# Redesigning a minibinder for a response regulator receiver domain

The target is a response regulator receiver domain-containing protein.

Target sequence: MYKKVLVIDDDEELLWLFETILNQEQIQTVTYHSGIPLADIIATAPDLVLLDVNIIGYKKSGVDICTEIKANKHLLHTPVLLVSGESDLNALAQRCGADDFIAKPFNIDYLMDKVKKLLT

Starting binder: SREERRRRIRREQRGEYRELRREYREEAEVLLEEFGGSEDPEIQDLLQRLLEALTREDFGDFQEIQRELERRLRQ

The predicted pose of the binder on its target:
């Protein structure tokens, strides 16, 4: 397993799906069912971050977290894919500097196309 | 419609849609454990379609695929 994807989403069933799908593609997955401090993201050293916008029970949204990632010299080149059921996801991605976005619910092939492109 | 009324009643009686998704995920785990090592391409295709149905939250399609996998187990 040569690439590592960090997934942050409060939906534990969706985390299971991401892990299952990504592992089928030989991609290492690290999952959190809540937001984590930027220092923990740095320590994970992911090649890609899959990031939910609305993280229930956490003090920051995924938009806030993405903004912090893109402002940090150790992480600003790490791609971020926003995954959300929120409306106007393109505008949210532009606001926080996310590299791409995908709406929930999603098609597996469409997700994997985006993931592989961002990991290249 | 009958399906729409049934869905509404279930939501009112069993709570949130998240509980239903958890139940389907648990069923998917069982099926992946049982069939995931199969060399049969049709079974592997069914497993991928099961994951797609779960990801898209198409639980009717999920149940149909689940029944087909379980039927093959009984053979």
């Amino acid at each position: 397993m040569y690439k590592k994807v960090l997934v942050i989403d409060d939906d534990e069933e969706l985390l299971w799906l991401f892990e299952t799908i990504l592992n089928q593609e030989q991609i290492q997955t690290v999952t959190y069912h809540s937001g984590i401090p930027l220092a923990d993201i740095i320590a994970t050293a992911p090649d890609l971050v899959l990031l939910d916008v609305n993280i229930i029970g956490y003090k920051k949204s995924g938009v806030d977290i993405c903004t912090e990632i893109k402002a940090n010299k150790h992480l600003l080149h790490t791609p971020v894919l926003l995954v959300s059921g929120e409306s106007d996801l393109n505008a949210l991605a532009q606001r926080c500097g996310a590299d791409d976005f995908i709406a929930k619910p999603f098609n597996i092939d469409y997700l994997m196309d985006k993931v592989k492109k961002l990991l290249t | 419609s009958r399906e729409e009324r049934r869905r509404r009643i279930r939501r009112e009686q069993r709570g949130e849609y998240r509980e239903l998704r958890r139940e389907y995920r648990e069923e998917a785990e069982v099926l992946l454990e049982e069939f995931g090592g199969s060399e049969d391409p049709e079974i592997q295709d069914l497993l991928q379609r099961l994951l797609e149905a779960l990801t898209r939250e198409d639980f009717g399609d999920f149940q149909e695929i689940q029944r087909e996998l379980e039927r093959r187990l009984r053979q």

All structures and outcomes here are computed rather than measured, with each effect judged by comparing predicted interfaces.

## Round 1: L51Y

Leu51, in the binder's second helix, rests against target Trp16 and Thr20. Swapping it for tyrosine makes the design far less likely to bind, by the model. No reliable pose emerges, perhaps because the rigid ring cannot fit where leucine does. The starting design remains the parent, on which further swaps are made.

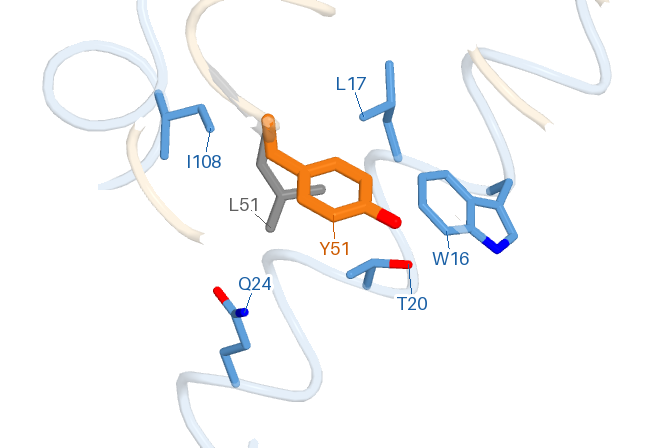
L51Y is laid onto the parent's pose, with the old side chain gray, the new one orange, and target Trp16, Leu17 and Thr20 among the blue residues. Here and below, any dashes link polar atoms that lie close in one sampled model; the text counts only contacts that most of the models share.

## Round 2: E52I

Next along the helix, Glu52 touches target Asn107 and Ile108, hydrogen bonding to the former and to the backbone of the latter. With isoleucine here, the modelled interface deteriorates sharply. The binder's placement becomes uncertain, plausibly because a hydrocarbon side chain cannot supply those bonds.

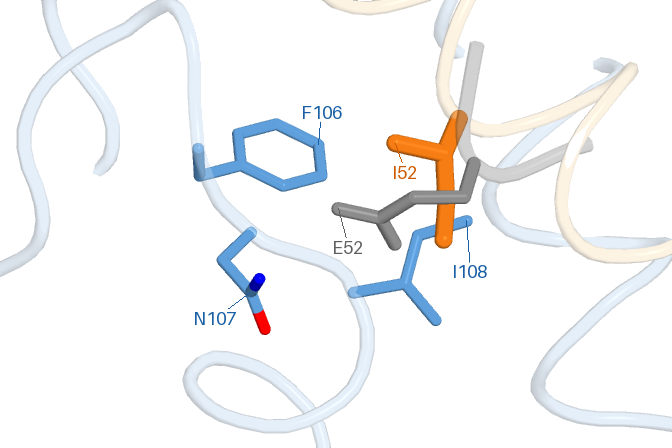
E52I is shown with target Phe106, Asn107 and Ile108.

## Round 3: E52Q

The same Glu52, bonded to target Asn107 and the Ile108 backbone, now becomes glutamine. The modelled interface improves, and this variant becomes the parent. Gln52 still touches both residues and hydrogen bonds to the target backbone at Phe106 and Ile108. Glutamate can only accept hydrogen bonds, whereas an amide also donates them, which probably suits exposed backbone better.

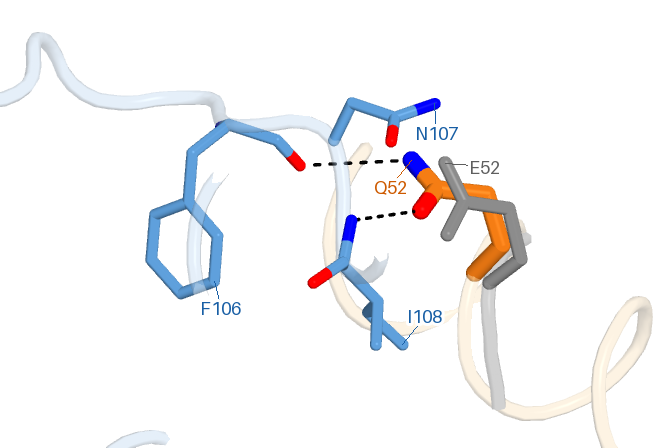
E52Q appears beside target Phe106, Asn107 and Ile108.

## Round 4: E29K+L32Y

Glu29 and Leu32, in the binder's first helix, both lie against target Trp16. Changed to lysine and tyrosine, they give a design that is less likely to bind, by the model, so the parent stays.

Both new residues touch Trp16, and Tyr32 also meets target Thr20 and hydrogen bonds to Gln24. Elsewhere, binder Arg25 leaves target Glu13 and Trp16 for Asp11 and Leu14, binder Arg21 loses its salt bridge to Asp11, and binder Glu26 approaches the like-charged Glu13. This rearrangement may outweigh the gains, though neither swap can be blamed alone.

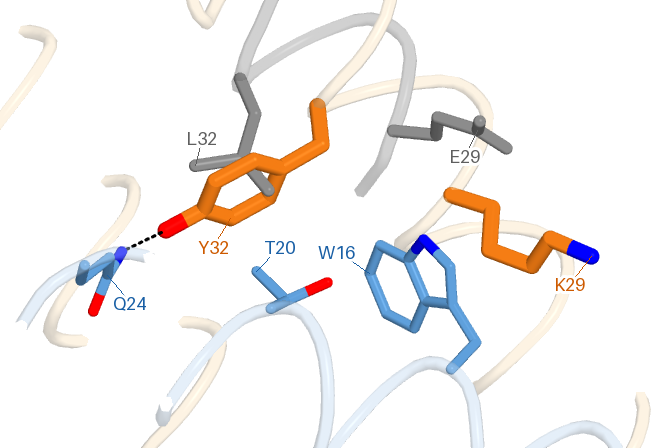
E29K+L32Y is drawn with target Trp16, Thr20 and Gln24.

## Round 5: T55W

Tryptophan replaces Thr55, a second-helix residue that contacts target Phe106. The modelled interface deteriorates greatly, and the swap is dropped. The prediction offers no dependable pose; the double ring may be too large for this site.

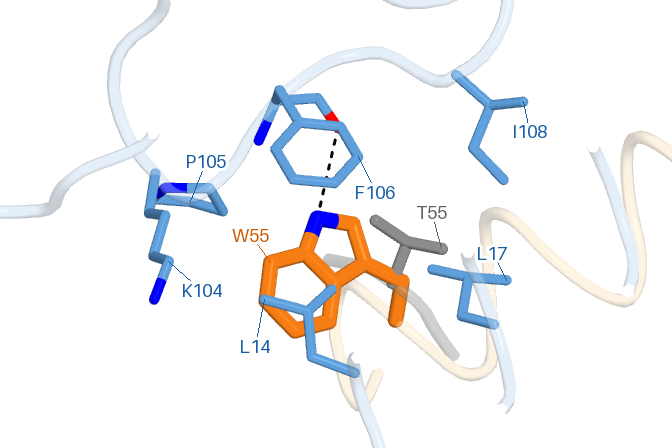
T55W is shown among target Leu14, Leu17, Pro105 and Phe106.

## Round 6: T55Y

Binder Thr55, against target Phe106, next becomes tyrosine. By the model, the design is about as likely to bind as the parent, which is retained. Tyr55 reaches target Leu14, Leu17, Pro105 and Phe106, but binder Arg21 loses its salt bridge to target Asp11, and binder Gln48 its hydrogen bond to target Gln24. Wider packing and lost polar contacts may cancel out.

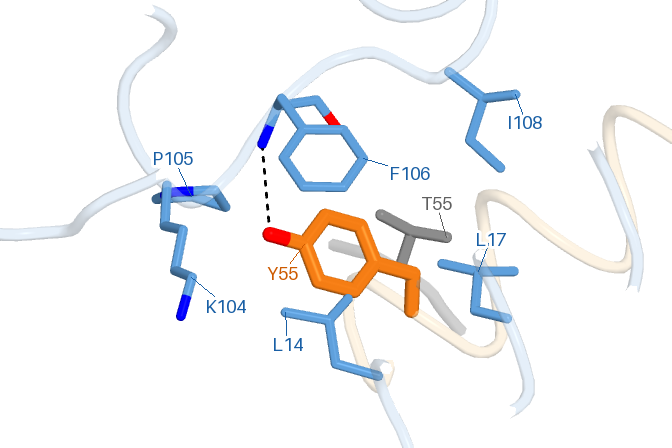
T55Y is shown among target Leu14, Leu17, Pro105 and Phe106.

## Round 7: L54V

Leu54, in the binder's second helix, meets target Leu17 and is shortened to valine. The model finds the variant far less likely to bind, and it is discarded. It cannot be placed with confidence, possibly because valine falls short of Leu17 and is less suited to a helix.

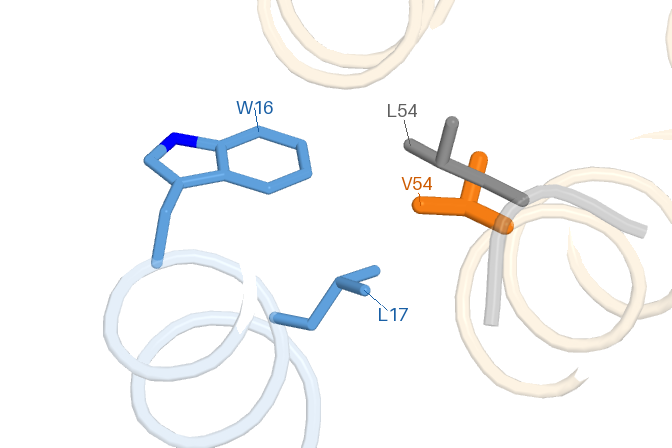
L54V is overlaid on the parent's pose beside target Trp16 and Leu17.

## Round 8: Q52R

Arginine replaces binder Gln52, which bonds to the target backbone at Phe106 and Ile108. A large deterioration of the modelled interface follows, so glutamine stays. No trustworthy pose is found. Arginine is longer and its side chain only donates hydrogen bonds, so it probably cannot reproduce the amide's pairing.

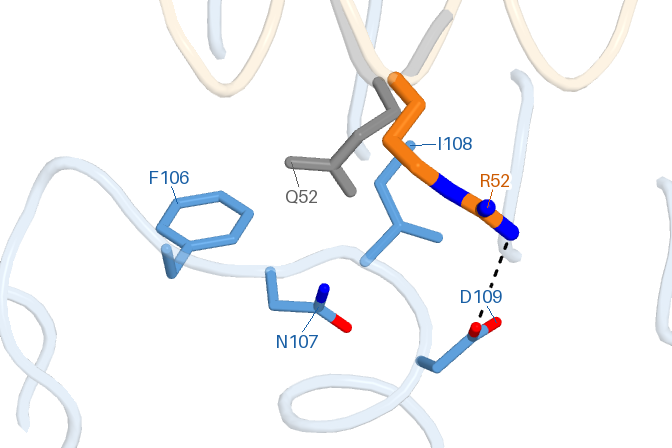
Q52R appears with target Phe106, Asn107, Ile108 and Asp109.

## Round 9: R25K+L51I

First-helix Arg25 forms a salt bridge with target Glu13 and touches Trp16, while binder Leu51 contacts target Trp16 and Thr20. With lysine and isoleucine in their places, the design is far less likely to bind, by the model. Neither swap is kept. The pose is unresolved, and this round alone cannot separate their effects.

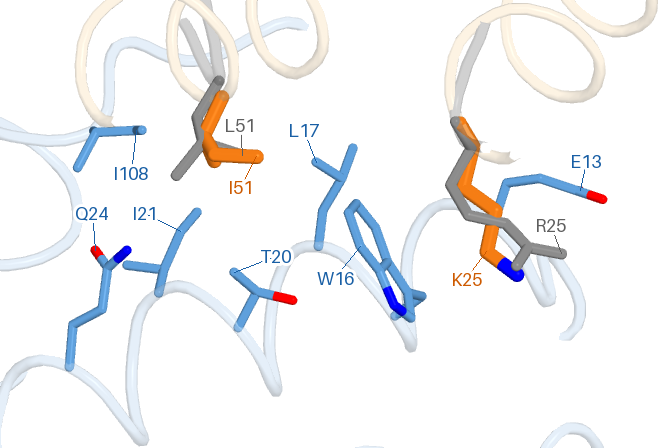
R25K+L51I is drawn with target Glu13, Trp16, Leu17 and Thr20.

## Round 10: E29Y

Binder Glu29, lying against target Trp16, becomes tyrosine. The modelled interface deteriorates severely, leaving the parent in place. Two aromatic rings can pack well together, but no reliable pose results here, so there are no contacts to explain the loss.

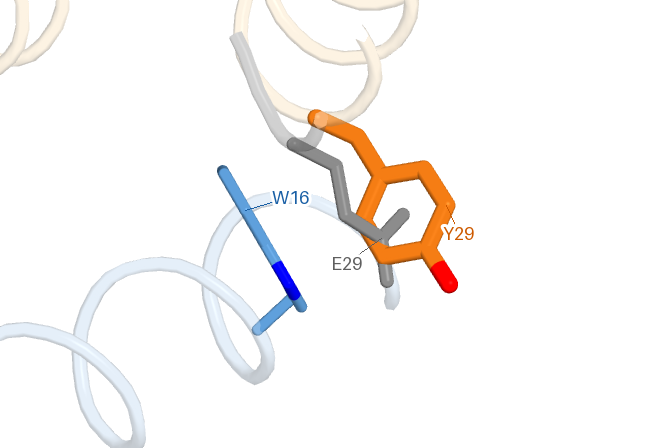
E29Y is shown beside target Trp16.

## Round 11: Q48D+Q52R

Aspartate replaces second-helix Gln48, which hydrogen bonds to target Gln24, and arginine replaces Gln52, the partner of the target's Phe106 and Ile108 backbone. By the model, binding is far less likely, and the pair is rejected. The binder has no settled placement. Since Q52R alone does similar harm, the effect of Q48D remains unknown.

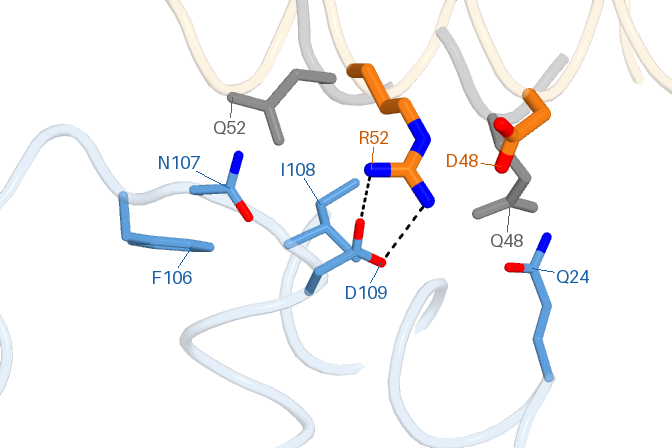
Q48D+Q52R appears with target Gln24, Phe106, Ile108 and Asp109.

## Round 12: R56E+E57M

Arg56, at the end of the second helix, only grazes target Pro105 and Phe106, and Glu57 in the following loop has no consistent target contact. When they become glutamate and methionine, the modelled interface improves, and both swaps enter the parent. Glu56 just brushes Pro105, while Met57 finds no steady partner. The contacts do not explain the gain, and neither swap can be credited alone.

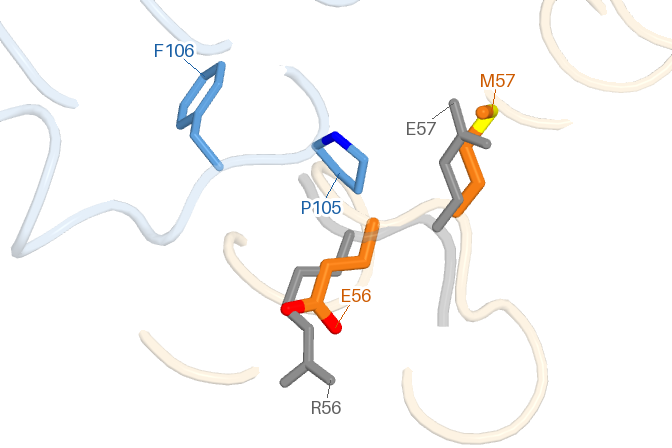
R56E+E57M is shown with target Pro105 and Phe106.

## Round 13: R21E

Arg21, in the first helix, forms a salt bridge with target Asp11 and leans on Glu13. Reversing its charge with glutamate makes the design far less likely to bind, by the model, and arginine is kept. The pose is uncertain, but repulsion from those two acidic residues is a likely cause.

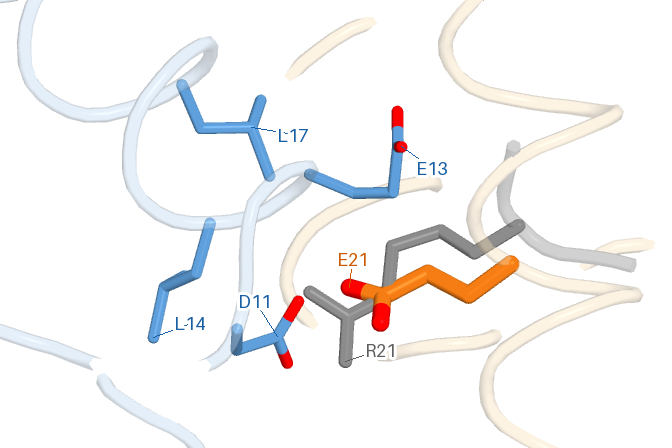
R21E is laid onto the parent's pose near target Asp11, Glu13, Leu14 and Leu17.

## Round 14: Q52R

Arginine is tried at position 52 in the updated parent, where glutamine still bonds to the backbone of target Phe106 and Ile108. Once again the modelled interface deteriorates sharply, and the swap is dropped. No dependable pose appears, suggesting that the changes at binder positions 56 and 57 do not relax the preference for an amide.

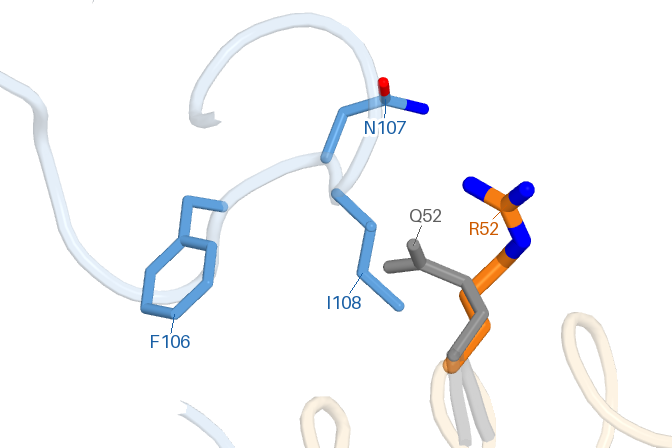
Q52R is drawn beside target Phe106, Asn107 and Ile108.

## Round 15: R25K

Binder Arg25, which pairs with target Glu13 and touches Trp16, becomes lysine on its own. The modelled interface is essentially unchanged in quality, and the parent stands. Lys25 lies against both residues without the salt bridge, so that bond seems dispensable. This points to L51I as the likelier problem in round 9, although the parents differ.

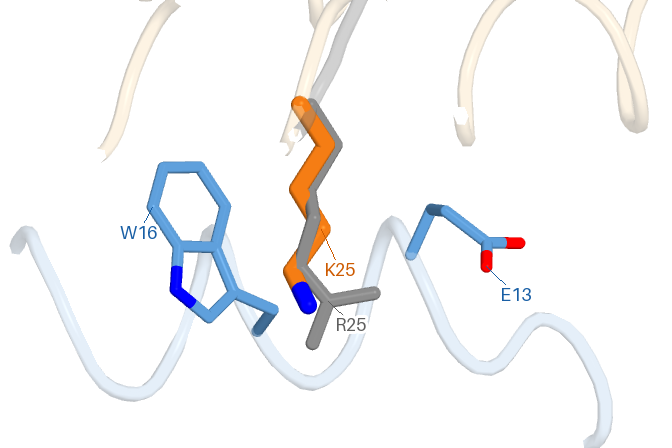
R25K appears with target Glu13 and Trp16.

## Round 16: R21Y

Tyrosine takes the place of binder Arg21, the salt-bridge partner of target Asp11 and a neighbor of Glu13. Binding becomes far less likely, by the model, and the variant is set aside. It has no reliable pose. Because a neutral ring also fares badly, this site probably favors positive charge or flexible reach, beyond the mere absence of repulsion.

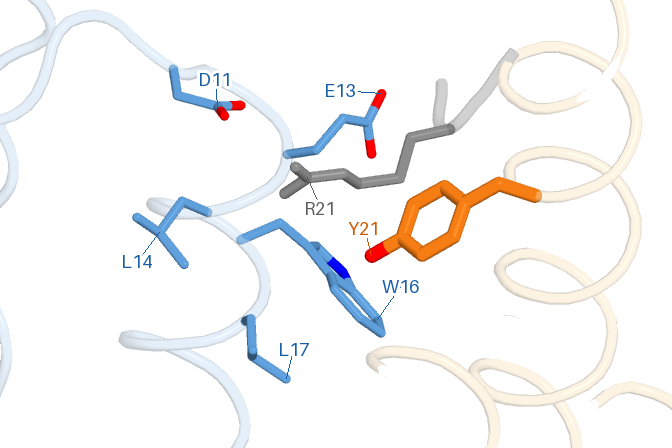
R21Y is shown with target Asp11, Glu13, Leu14 and Trp16.

## Round 17: T55I

Binder Thr55, touching target Phe106, is swapped for isoleucine. The modelled interface improves, and the swap is kept. Ile55 nestles among target Leu17, Pro105, Phe106 and Ile108, while binder Gln48 gains contact with Ile108 and a hydrogen bond to target Asp109. Isoleucine keeps threonine's branched shape but is wholly nonpolar, so it probably fills this hydrophobic patch without the bulk of an aromatic ring.

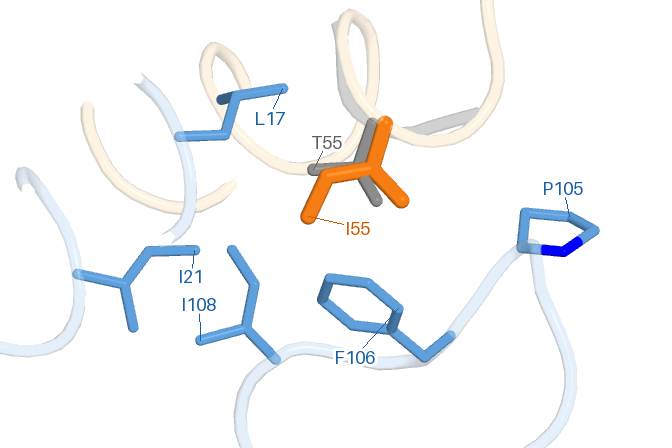
T55I is drawn among target Leu17, Pro105, Phe106 and Ile108.

## What the predictions favor

The best design carries E52Q+T55I+R56E+E57M and is far more likely to bind than the starting design, by the model.

Final binder: SREERRRRIRREQRGEYRELRREYREEAEVLLEEFGGSEDPEIQDLLQRLLQALIEMDFGDFQEIQRELERRLRQ

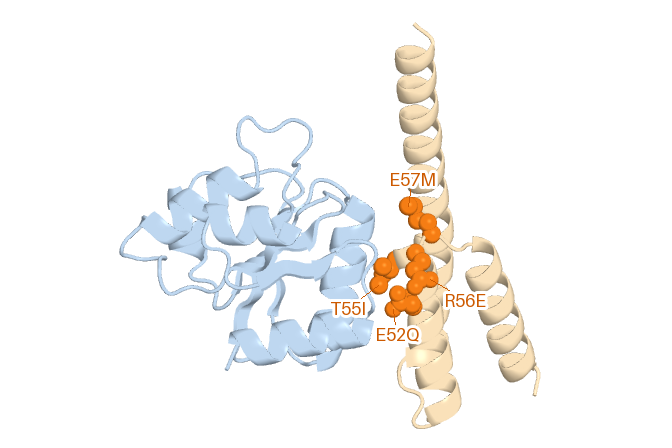
The final complex shows the target in pale blue, the binder in pale orange, and the side chains changed from the start as orange spheres.

Opposite the target's acidic Asp10, Asp11 and Glu13, the predictions favor positive side chains, supplied by binder Arg18, Arg21, Arg22 and Arg25. Position 21 tolerates neither glutamate nor tyrosine, position 25 accepts lysine, and the other two are untested.

Across target Trp16, Leu17, Thr20 and Phe106, they favor aliphatic side chains of particular shapes: leucine at binder positions 51 and 54, and isoleucine at 55. Binder Glu29 and Leu32 complete the packing around Trp16. Valine at 54, tyrosine at 29 or 51 and tryptophan at 55 are best avoided, and tyrosine at 55 brings no gain.

At the target backbone of Phe106 and Ile108, the predictions favor glutamine at binder position 52, able both to donate and to accept hydrogen bonds. Glutamate serves less well there, and isoleucine and arginine are strongly disfavored.